# Substitutions in a minibinder against shikimate kinase

The target was a bacterial shikimate kinase.

Target sequence: MKNIILIGMPGAGKSTIGVVLAKTLGLNFLDTDLVIQQIHGAVLQDILNKNGLVAFKKIENTILSTISVKDSVIATGGSAVYSANGMKHLKEDGTVVYLQLDFEEVNKRIKNISTRGIVIEDGFSLLDLYNERLPLYKQFAEITVECSGLDLEAIVKEITLRI

Starting binder sequence: SAVFELYELTLENFSHDEIKEILKENTDAESFQKYLESKNEDFKDYTKEDFIKLFKVFRQLFLQ

A model of the two together, with the target as the first chain:
Amino acid sequence: MKNIILIGMPGAGKSTIGVVLAKTLGLNFLDTDLVIQQIHGAVLQDILNKNGLVAFKKIENTILSTISVKDSVIATGGSAVYSANGMKHLKEDGTVVYLQLDFEEVNKRIKNISTRGIVIEDGFSLLDLYNERLPLYKQFAEITVECSGLDLEAIVKEITLRI
Amino acid sequence: SAVFELYELTLENFSHDEIKEILKENTDAESFQKYLESKNEDFKDYTKEDFIKLFKVFRQLFLQ
């Protein structure tokens, strides 16, 4: 079975939906942010603080470009779509699913940006980040699920019916 | 980090298919380390702990 690649803003539920989706379909689960943390022995925000945004994007691109698992749900970080090479590699043997949320829902779900490792430039608002990433998510998505107003079960069911 | 440098060095020396085969033939971090060191002496610049971490990560990325 092709891999299922989950993309979307922080707070979209990629890891939570991903684990339930993997269980539902009898697939493995991989979280790319956890892999990055394992390699560096640190949480994402500390990796960002120490290495900076440019180095973090290079690290993410390298890891996304080397994933070789099969029969897996792969939850990606919110910044994965900046890695054109990584996304191209993932699409070769996977279906990209964009978990779309309205900005207001993203804003409500994010309680502590510093602990989530969200990639934000100085002077950049969360709305600016949302608007910058939205066209990238749409560019790479093969399936878009509008998650606003849906519970976990409904989101998983829609993904399962459309893959 | 030293583990990420080791990660990059391994990708410079081996293809994805070769890494899969190395992981199948070397089922613990020690044998994985010794195999890599036998192929390129630059791997000797890294610690046993670096290889333990890399081995765990590579199994997730290539064999899961």

All structures here were computed, and every binding outcome is a prediction drawn from a modeled interface, not a measurement.

## Candidate 1: p.Tyr7Glu

With p.Tyr7Glu in the binder's first helix, predicted affinity was far lower than for the starting design, which remained the incumbent. Tyrosine had rested against target Ile39, Thr62 and Ile63 and hydrogen-bonded to Thr66, whereas glutamate only grazed them. A charged group was probably ill suited to this largely nonpolar patch.

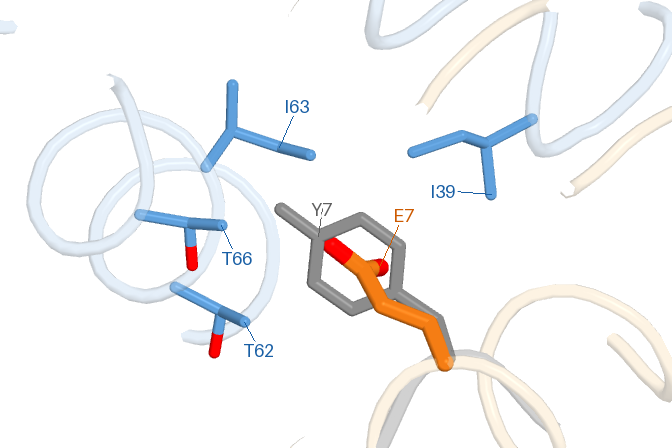
Substitution p.Tyr7Glu, with the old side chain in gray, the new one in orange, and target Ile39, Thr62, Ile63 and Thr66 in blue. Throughout, dashed lines are the polar contacts of just the one model drawn; a bond that most other predictions lack is treated as absent in the text.

## Candidate 2: p.Leu11Tyr, p.Val57Ile and p.Gln64Ala

Together, p.Leu11Tyr, p.Val57Ile and p.Gln64Ala came out far behind in the prediction. Binder Tyr11 kept the contact with target Thr66, and Ile57, in the fifth helix, reached target Gln38 as well as Ile39. Terminal Ala64 made little contact. Binder Gln60 lost its hydrogen bond to target Gln38, a possible cost that could not be traced to any one substitution.

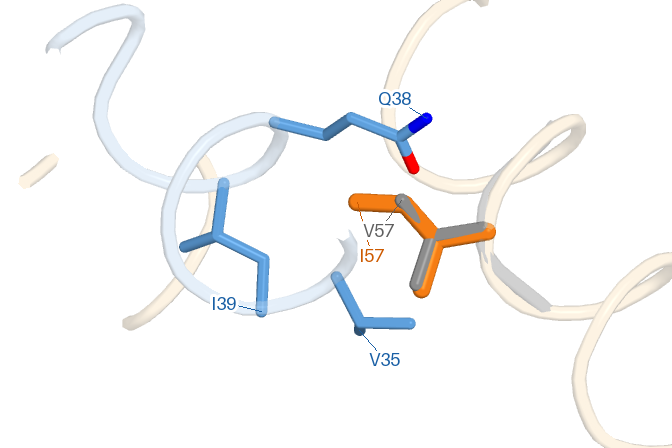
Substitution p.Val57Ile beside target Val35, Gln38 and Ile39.

## Candidate 3: p.Gln60Phe

In the fifth helix, p.Gln60Phe was predicted to be severely damaging. Glutamine's amide had hydrogen-bonded to target Gln38. The phenyl ring could not do so and merely brushed target Val69, apparently giving up a polar interaction for almost no packing.

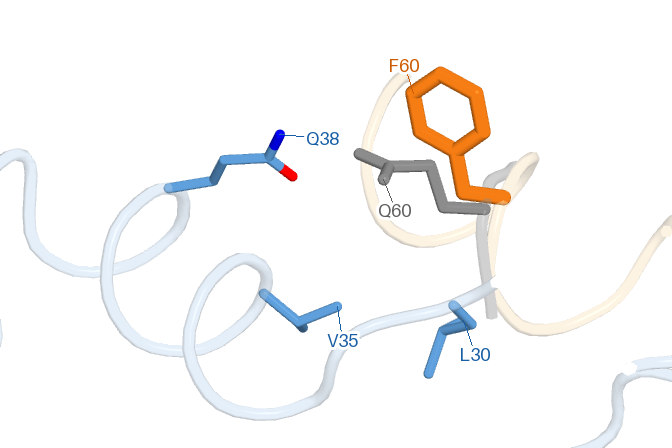
Substitution p.Gln60Phe with target Leu30, Val35 and Gln38.

## Candidate 4: p.Phe4Tyr

Predicted affinity was lower with p.Phe4Tyr in the first helix. Phenylalanine had nestled among target Ile39, His40, Ile59 and Thr62. Tyrosine kept most of that packing but met Thr62 through a hydrogen bond, which may not have repaid the cost of taking a hydroxyl out of water.

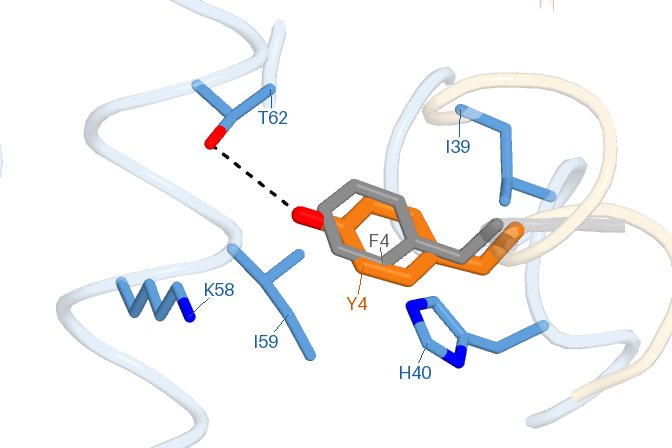
Substitution p.Phe4Tyr among target Ile39, His40, Lys58, Ile59 and Thr62.

## Candidate 5: p.Leu11Phe

The first-helix substitution p.Leu11Phe came out behind in the prediction. Either side chain lay against target Thr66. Binder His16 gained a hydrogen bond to that threonine's backbone, and binder Leu61 reached target Leu30, so the contacts did not explain the decline.

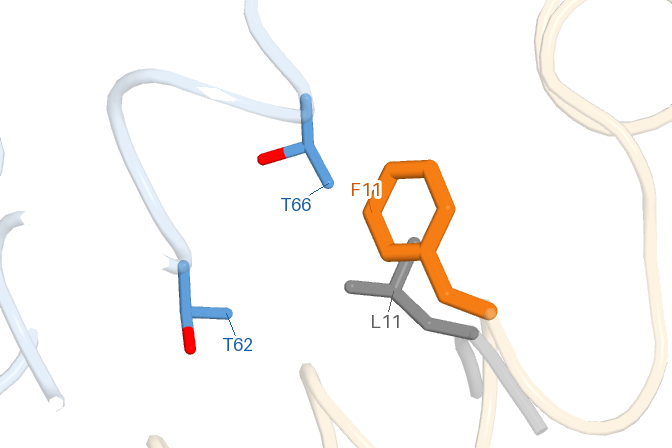
Substitution p.Leu11Phe near target Thr62 and Thr66.

## Candidate 6: p.Gln64Arg

At the binder's C-terminus, p.Gln64Arg was predicted to be tolerated, leaving matters about even. Glutamine had only skimmed the target, while arginine leaned on target Val69 and formed a main-chain hydrogen bond with Lys70. Contacts made by a potentially mobile chain end may be worth little. The starting design stayed the incumbent.

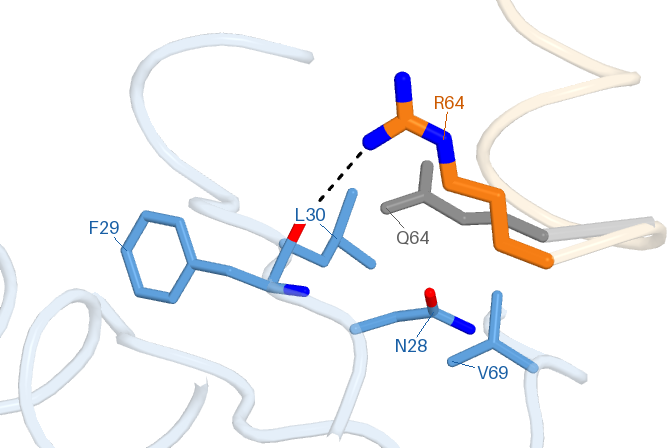
Substitution p.Gln64Arg with target Asn28, Phe29, Leu30 and Val69.

## Candidate 7: p.Ser1Ala, p.Phe4Leu and p.Leu61Gln

Combining p.Ser1Ala, p.Phe4Leu and p.Leu61Gln gave far lower predicted affinity, and the binder could not be placed reliably. Its Ser1 had been peripheral, but Phe4 had been well packed, and Leu61 had touched target Val35 while pairing its backbone with target Ser68 and Val69. Disturbing both helices at once may have been too much, though the individual effects were unresolved.

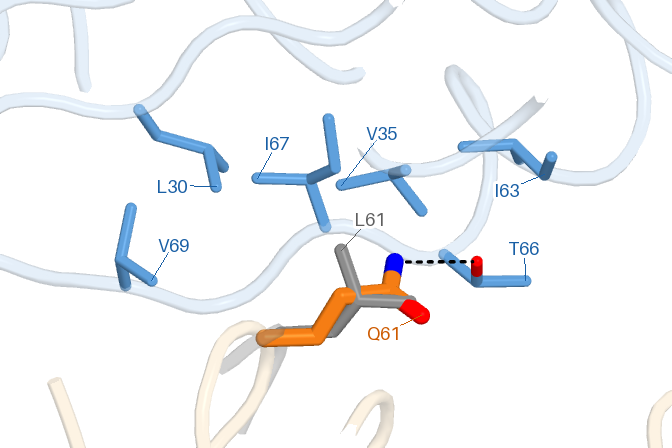
Substitution p.Leu61Gln with target Leu30, Val35, Ile63, Thr66, Ile67 and Val69.

## Candidate 8: p.Phe4His

The prediction put p.Phe4His far behind the incumbent. Histidine still met target Ile39, His40 and Ile59, but no longer Thr62. An aromatic ring alone seemed insufficient, probably because imidazole is smaller and more polar than phenyl.

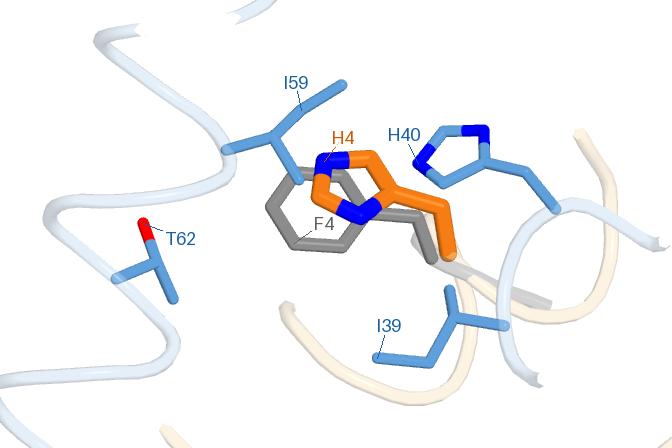
Substitution p.Phe4His among target Ile39, His40, Ile59 and Thr62.

## Candidate 9: p.Val3Ala

Predicted affinity was higher with p.Val3Ala, and this candidate became the incumbent. Alanine, in the first helix, touched target Ile39 as valine had. Binder Ser1 gained a hydrogen bond to that residue's backbone, while binder Val57 and Leu61 reached target Gln38 and Thr66, respectively. The smaller side chain may have let both helices settle closer.

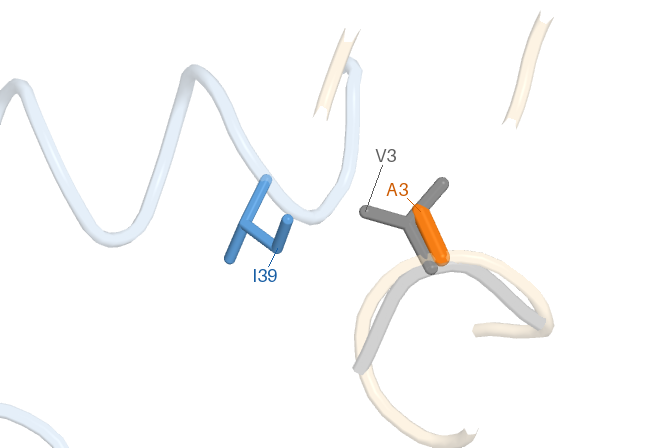
Substitution p.Val3Ala beside target Ile39.

## Candidate 10: p.Phe4Ser

On the new incumbent, p.Phe4Ser was predicted to be highly damaging. The ring's packing dwindled to faint contact with target Ile39 and His40, and binder Ser1 lost its hold on those same residues. Serine was presumably too short and polar to cover the site.

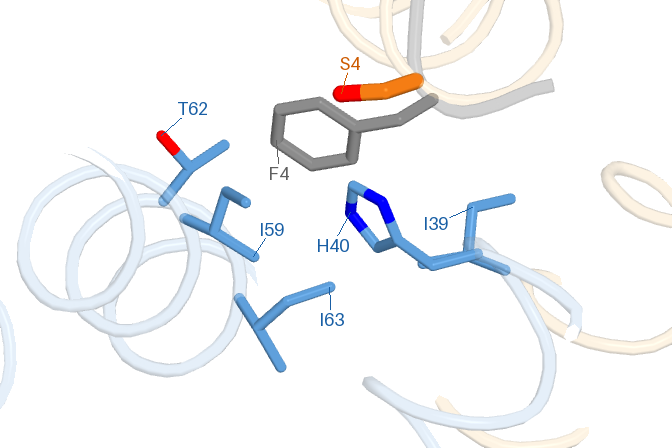
Substitution p.Phe4Ser with target Ile39, His40, Ile59, Thr62 and Ile63.

## Candidate 11: p.Phe4Val

With p.Phe4Val, predicted affinity was lower. Valine retained target Ile39, His40 and Ile59 but fell short of Thr62. Binder Ser1 again lost its contacts, and binder Tyr7 stopped packing against target Thr66. The milder penalty than for serine or histidine suggested that nonpolar character mattered here, along with reach.

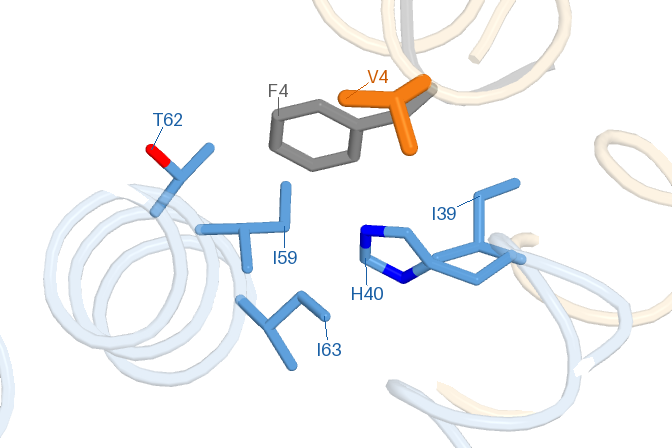
Substitution p.Phe4Val with target Ile39, His40, Ile59, Thr62 and Ile63.

## Candidate 12: p.Leu11Phe

Now alongside binder Ala3, p.Leu11Phe came out far behind in the prediction. The ring still met target Thr66, but binder Leu61 and Phe62 lost contact with it, and Leu61 lost its backbone hydrogen bond to target Ser68. Despite some new packing elsewhere, the added bulk may have displaced the fifth helix.

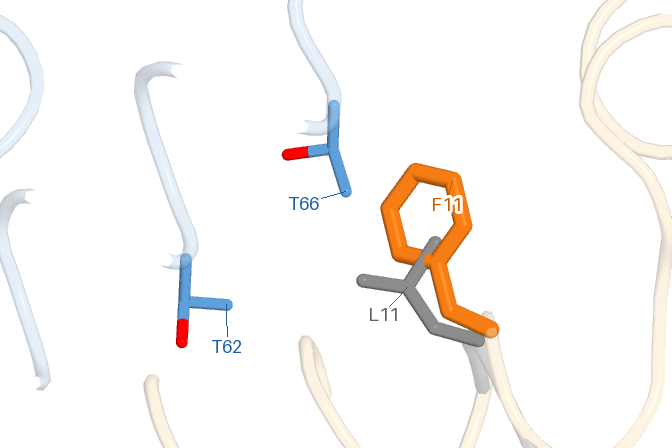
Substitution p.Leu11Phe beside target Thr62 and Thr66.

## Candidate 13: p.Asp28Thr, p.Tyr35Phe and p.Phe62Leu

The set of p.Asp28Thr, p.Tyr35Phe and p.Phe62Leu was predicted to be advantageous, and all three were carried forward. Binder positions 28, in a loop, and 35, in the third helix, had no lasting contact with the target before or after. In the fifth helix, Leu62 kept target Thr66 but released Ser68, which now hydrogen-bonded to binder Lys20. Binder Val57 and Leu61 added packing with target Val35 and Ile63, respectively. Removing the ring may have made room, but no substitution was tested alone.

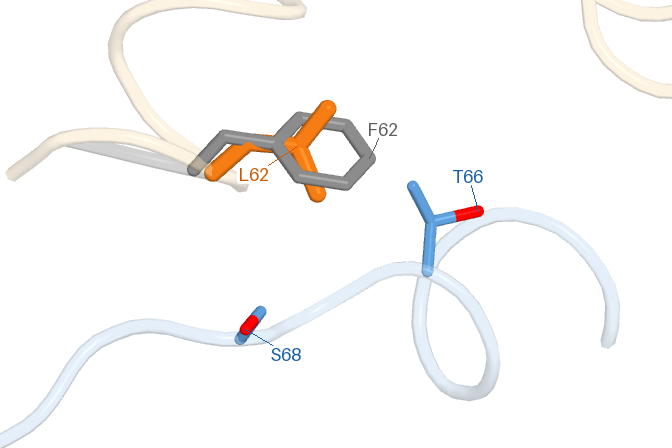
Substitution p.Phe62Leu near target Thr66 and Ser68.

## Candidate 14: p.Ser1Leu, p.His16Asn and p.Leu62Gln

Predicted affinity was much lower with p.Ser1Leu, p.His16Asn and p.Leu62Gln. Binder Asn16 stayed against target Thr66, Gln62 hydrogen-bonded to target Ser68 and the Thr66 backbone, and binder Glu8 formed a salt bridge with target Lys58. However, binder Leu1 lacked serine's bond to target Ile39, and binder Tyr7 and Val57 lost packing around Ile39 and Gln38. The new polar links apparently did not compensate.

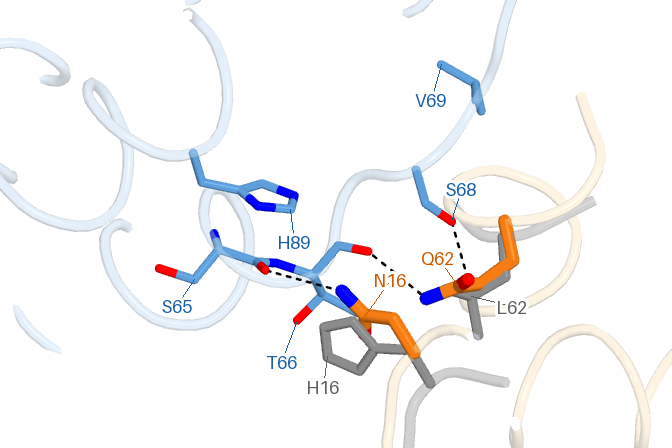
Substitutions p.Leu62Gln and p.His16Asn with target Ser65, Thr66, Ser68, Val69 and His89.

## Candidate 15: p.Tyr7Arg, p.Leu11Val and p.Phe58Arg

The candidate bearing p.Tyr7Arg, p.Leu11Val and p.Phe58Arg fell far behind in the prediction and yielded no trustworthy bound arrangement. Binder Tyr7 had been central to the interface, while Leu11 and Phe58 had lightly touched target Thr66. Placing charges near nonpolar surface was a plausible but unproven cause.

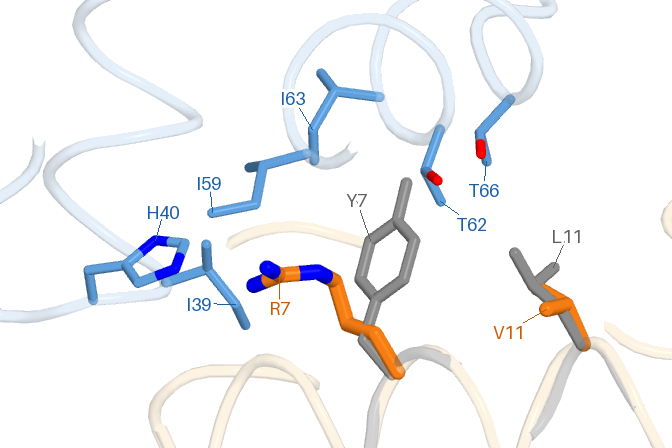
Substitutions p.Tyr7Arg and p.Leu11Val laid onto the earlier design's pose, with target Ile39, Thr62, Ile63 and Thr66.

## Candidate 16: p.His16Arg

In the second helix, p.His16Arg left predicted affinity essentially unchanged and was not retained. Arginine preserved the contact with target Thr66 and added hydrogen bonds to target His89 and the Ser65 backbone. The cost of ordering and desolvating a long side chain may have canceled their benefit.

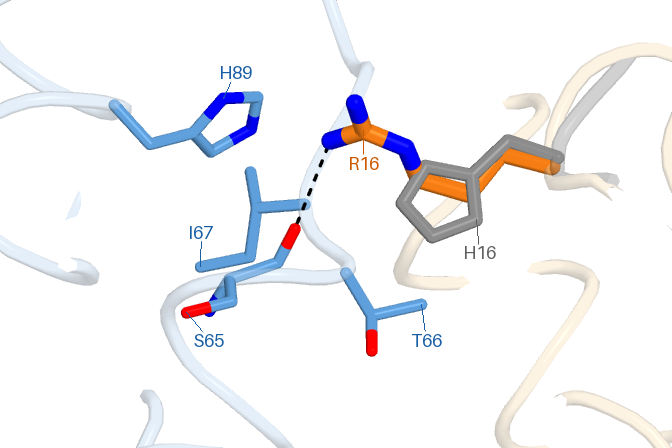
Substitution p.His16Arg with target Ser65, Thr66, Ile67 and His89.

## Candidate 17: p.Tyr7His, p.Lys20Ser and p.Leu62Ala

Jointly, p.Tyr7His, p.Lys20Ser and p.Leu62Ala were predicted to be very damaging, and the modeled complex was too uncertain to read. Binder Tyr7 and Leu62 had lain against target Thr66, and Lys20 had bonded to target Ser68. Shrinking them all probably removed support, in unknown shares.

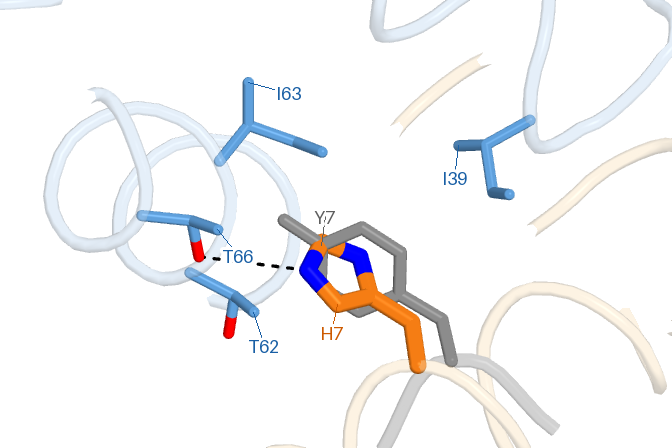
Substitution p.Tyr7His with target Ile39, Thr62, Ile63 and Thr66.

## Candidate 18: p.Ala3Val

The reversion p.Ala3Val lowered predicted affinity. Valine still touched target Ile39, but binder Val57 lost target Val35 and Gln38, and binder Gln60 lost its hydrogen bond to Gln38. This supported the idea that bulk at position 3 hindered the seating of the fifth helix.

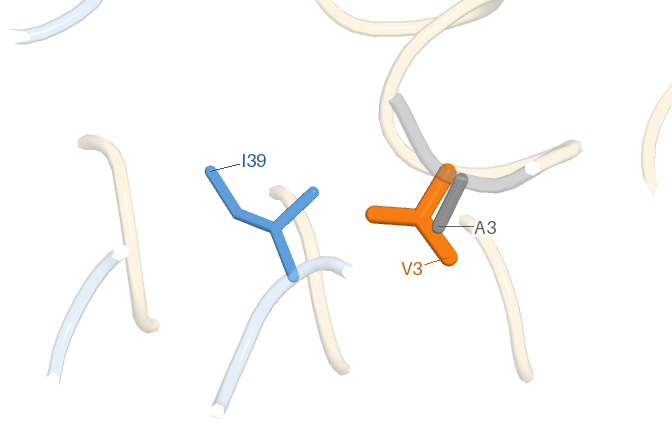
Substitution p.Ala3Val beside target Ile39.

## Candidate 19: p.Tyr7Leu

The substitution p.Tyr7Leu came out ahead in the prediction and was kept. Leucine held on to target Ile39 but gave up Thr62, Ile63 and Thr66, hydrogen bond included, while binder Phe58 now pressed against Thr66. The contacts did not fully explain the gain, although a compact nonpolar side chain may have fitted more easily.

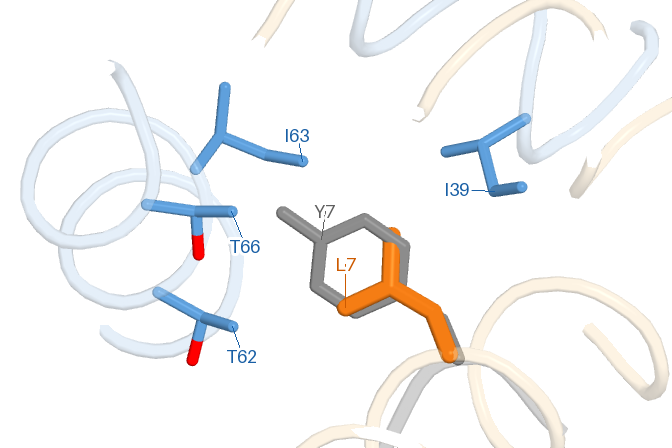
Substitution p.Tyr7Leu with target Ile39, Thr62, Ile63 and Thr66.

## The resulting design

Candidate 19 was the best overall, with a confidently modeled interface and far higher predicted affinity than the start. It carried p.Val3Ala, p.Tyr7Leu, p.Asp28Thr, p.Tyr35Phe and p.Phe62Leu.

Final binder sequence: SAAFELLELTLENFSHDEIKEILKENTTAESFQKFLESKNEDFKDYTKEDFIKLFKVFRQLLLQ

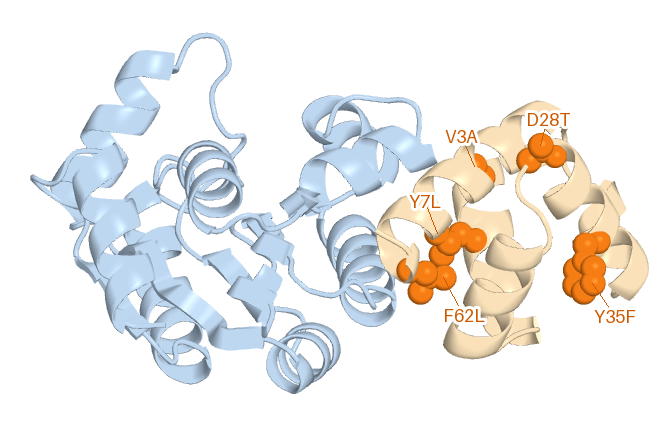
The whole final complex, with the target in pale blue, the binder in pale orange and side chains that differ from the start as orange spheres.

## What this target wants from a binder

The predictions favored closely fitted nonpolar side chains around target Ile39. In the binder's first helix, that meant a small alanine at position 3, phenylalanine at 4 reaching to target Ile59 and Thr62, and leucine at 7.

In the fifth helix, the favored design used hydrophobic Val57, Phe58, Leu61 and Leu62 to cover the surface around target Val35, Ile63 and Thr66, with the Leu61 backbone bonded to target Ser68 and Val69. Binder Gln60 supplied a hydrogen-bonding partner for target Gln38. Binder Ser1 and Lys20 added polar links whose value was never isolated, and positions 16 and 64 accepted arginine without benefit.

The predictions disfavored smaller or more polar residues at binder position 4, charge at 7, extra bulk at 3, and phenylalanine at 11 or 60. They gave little reward for additional hydrogen bonds, particularly where existing packing was lost.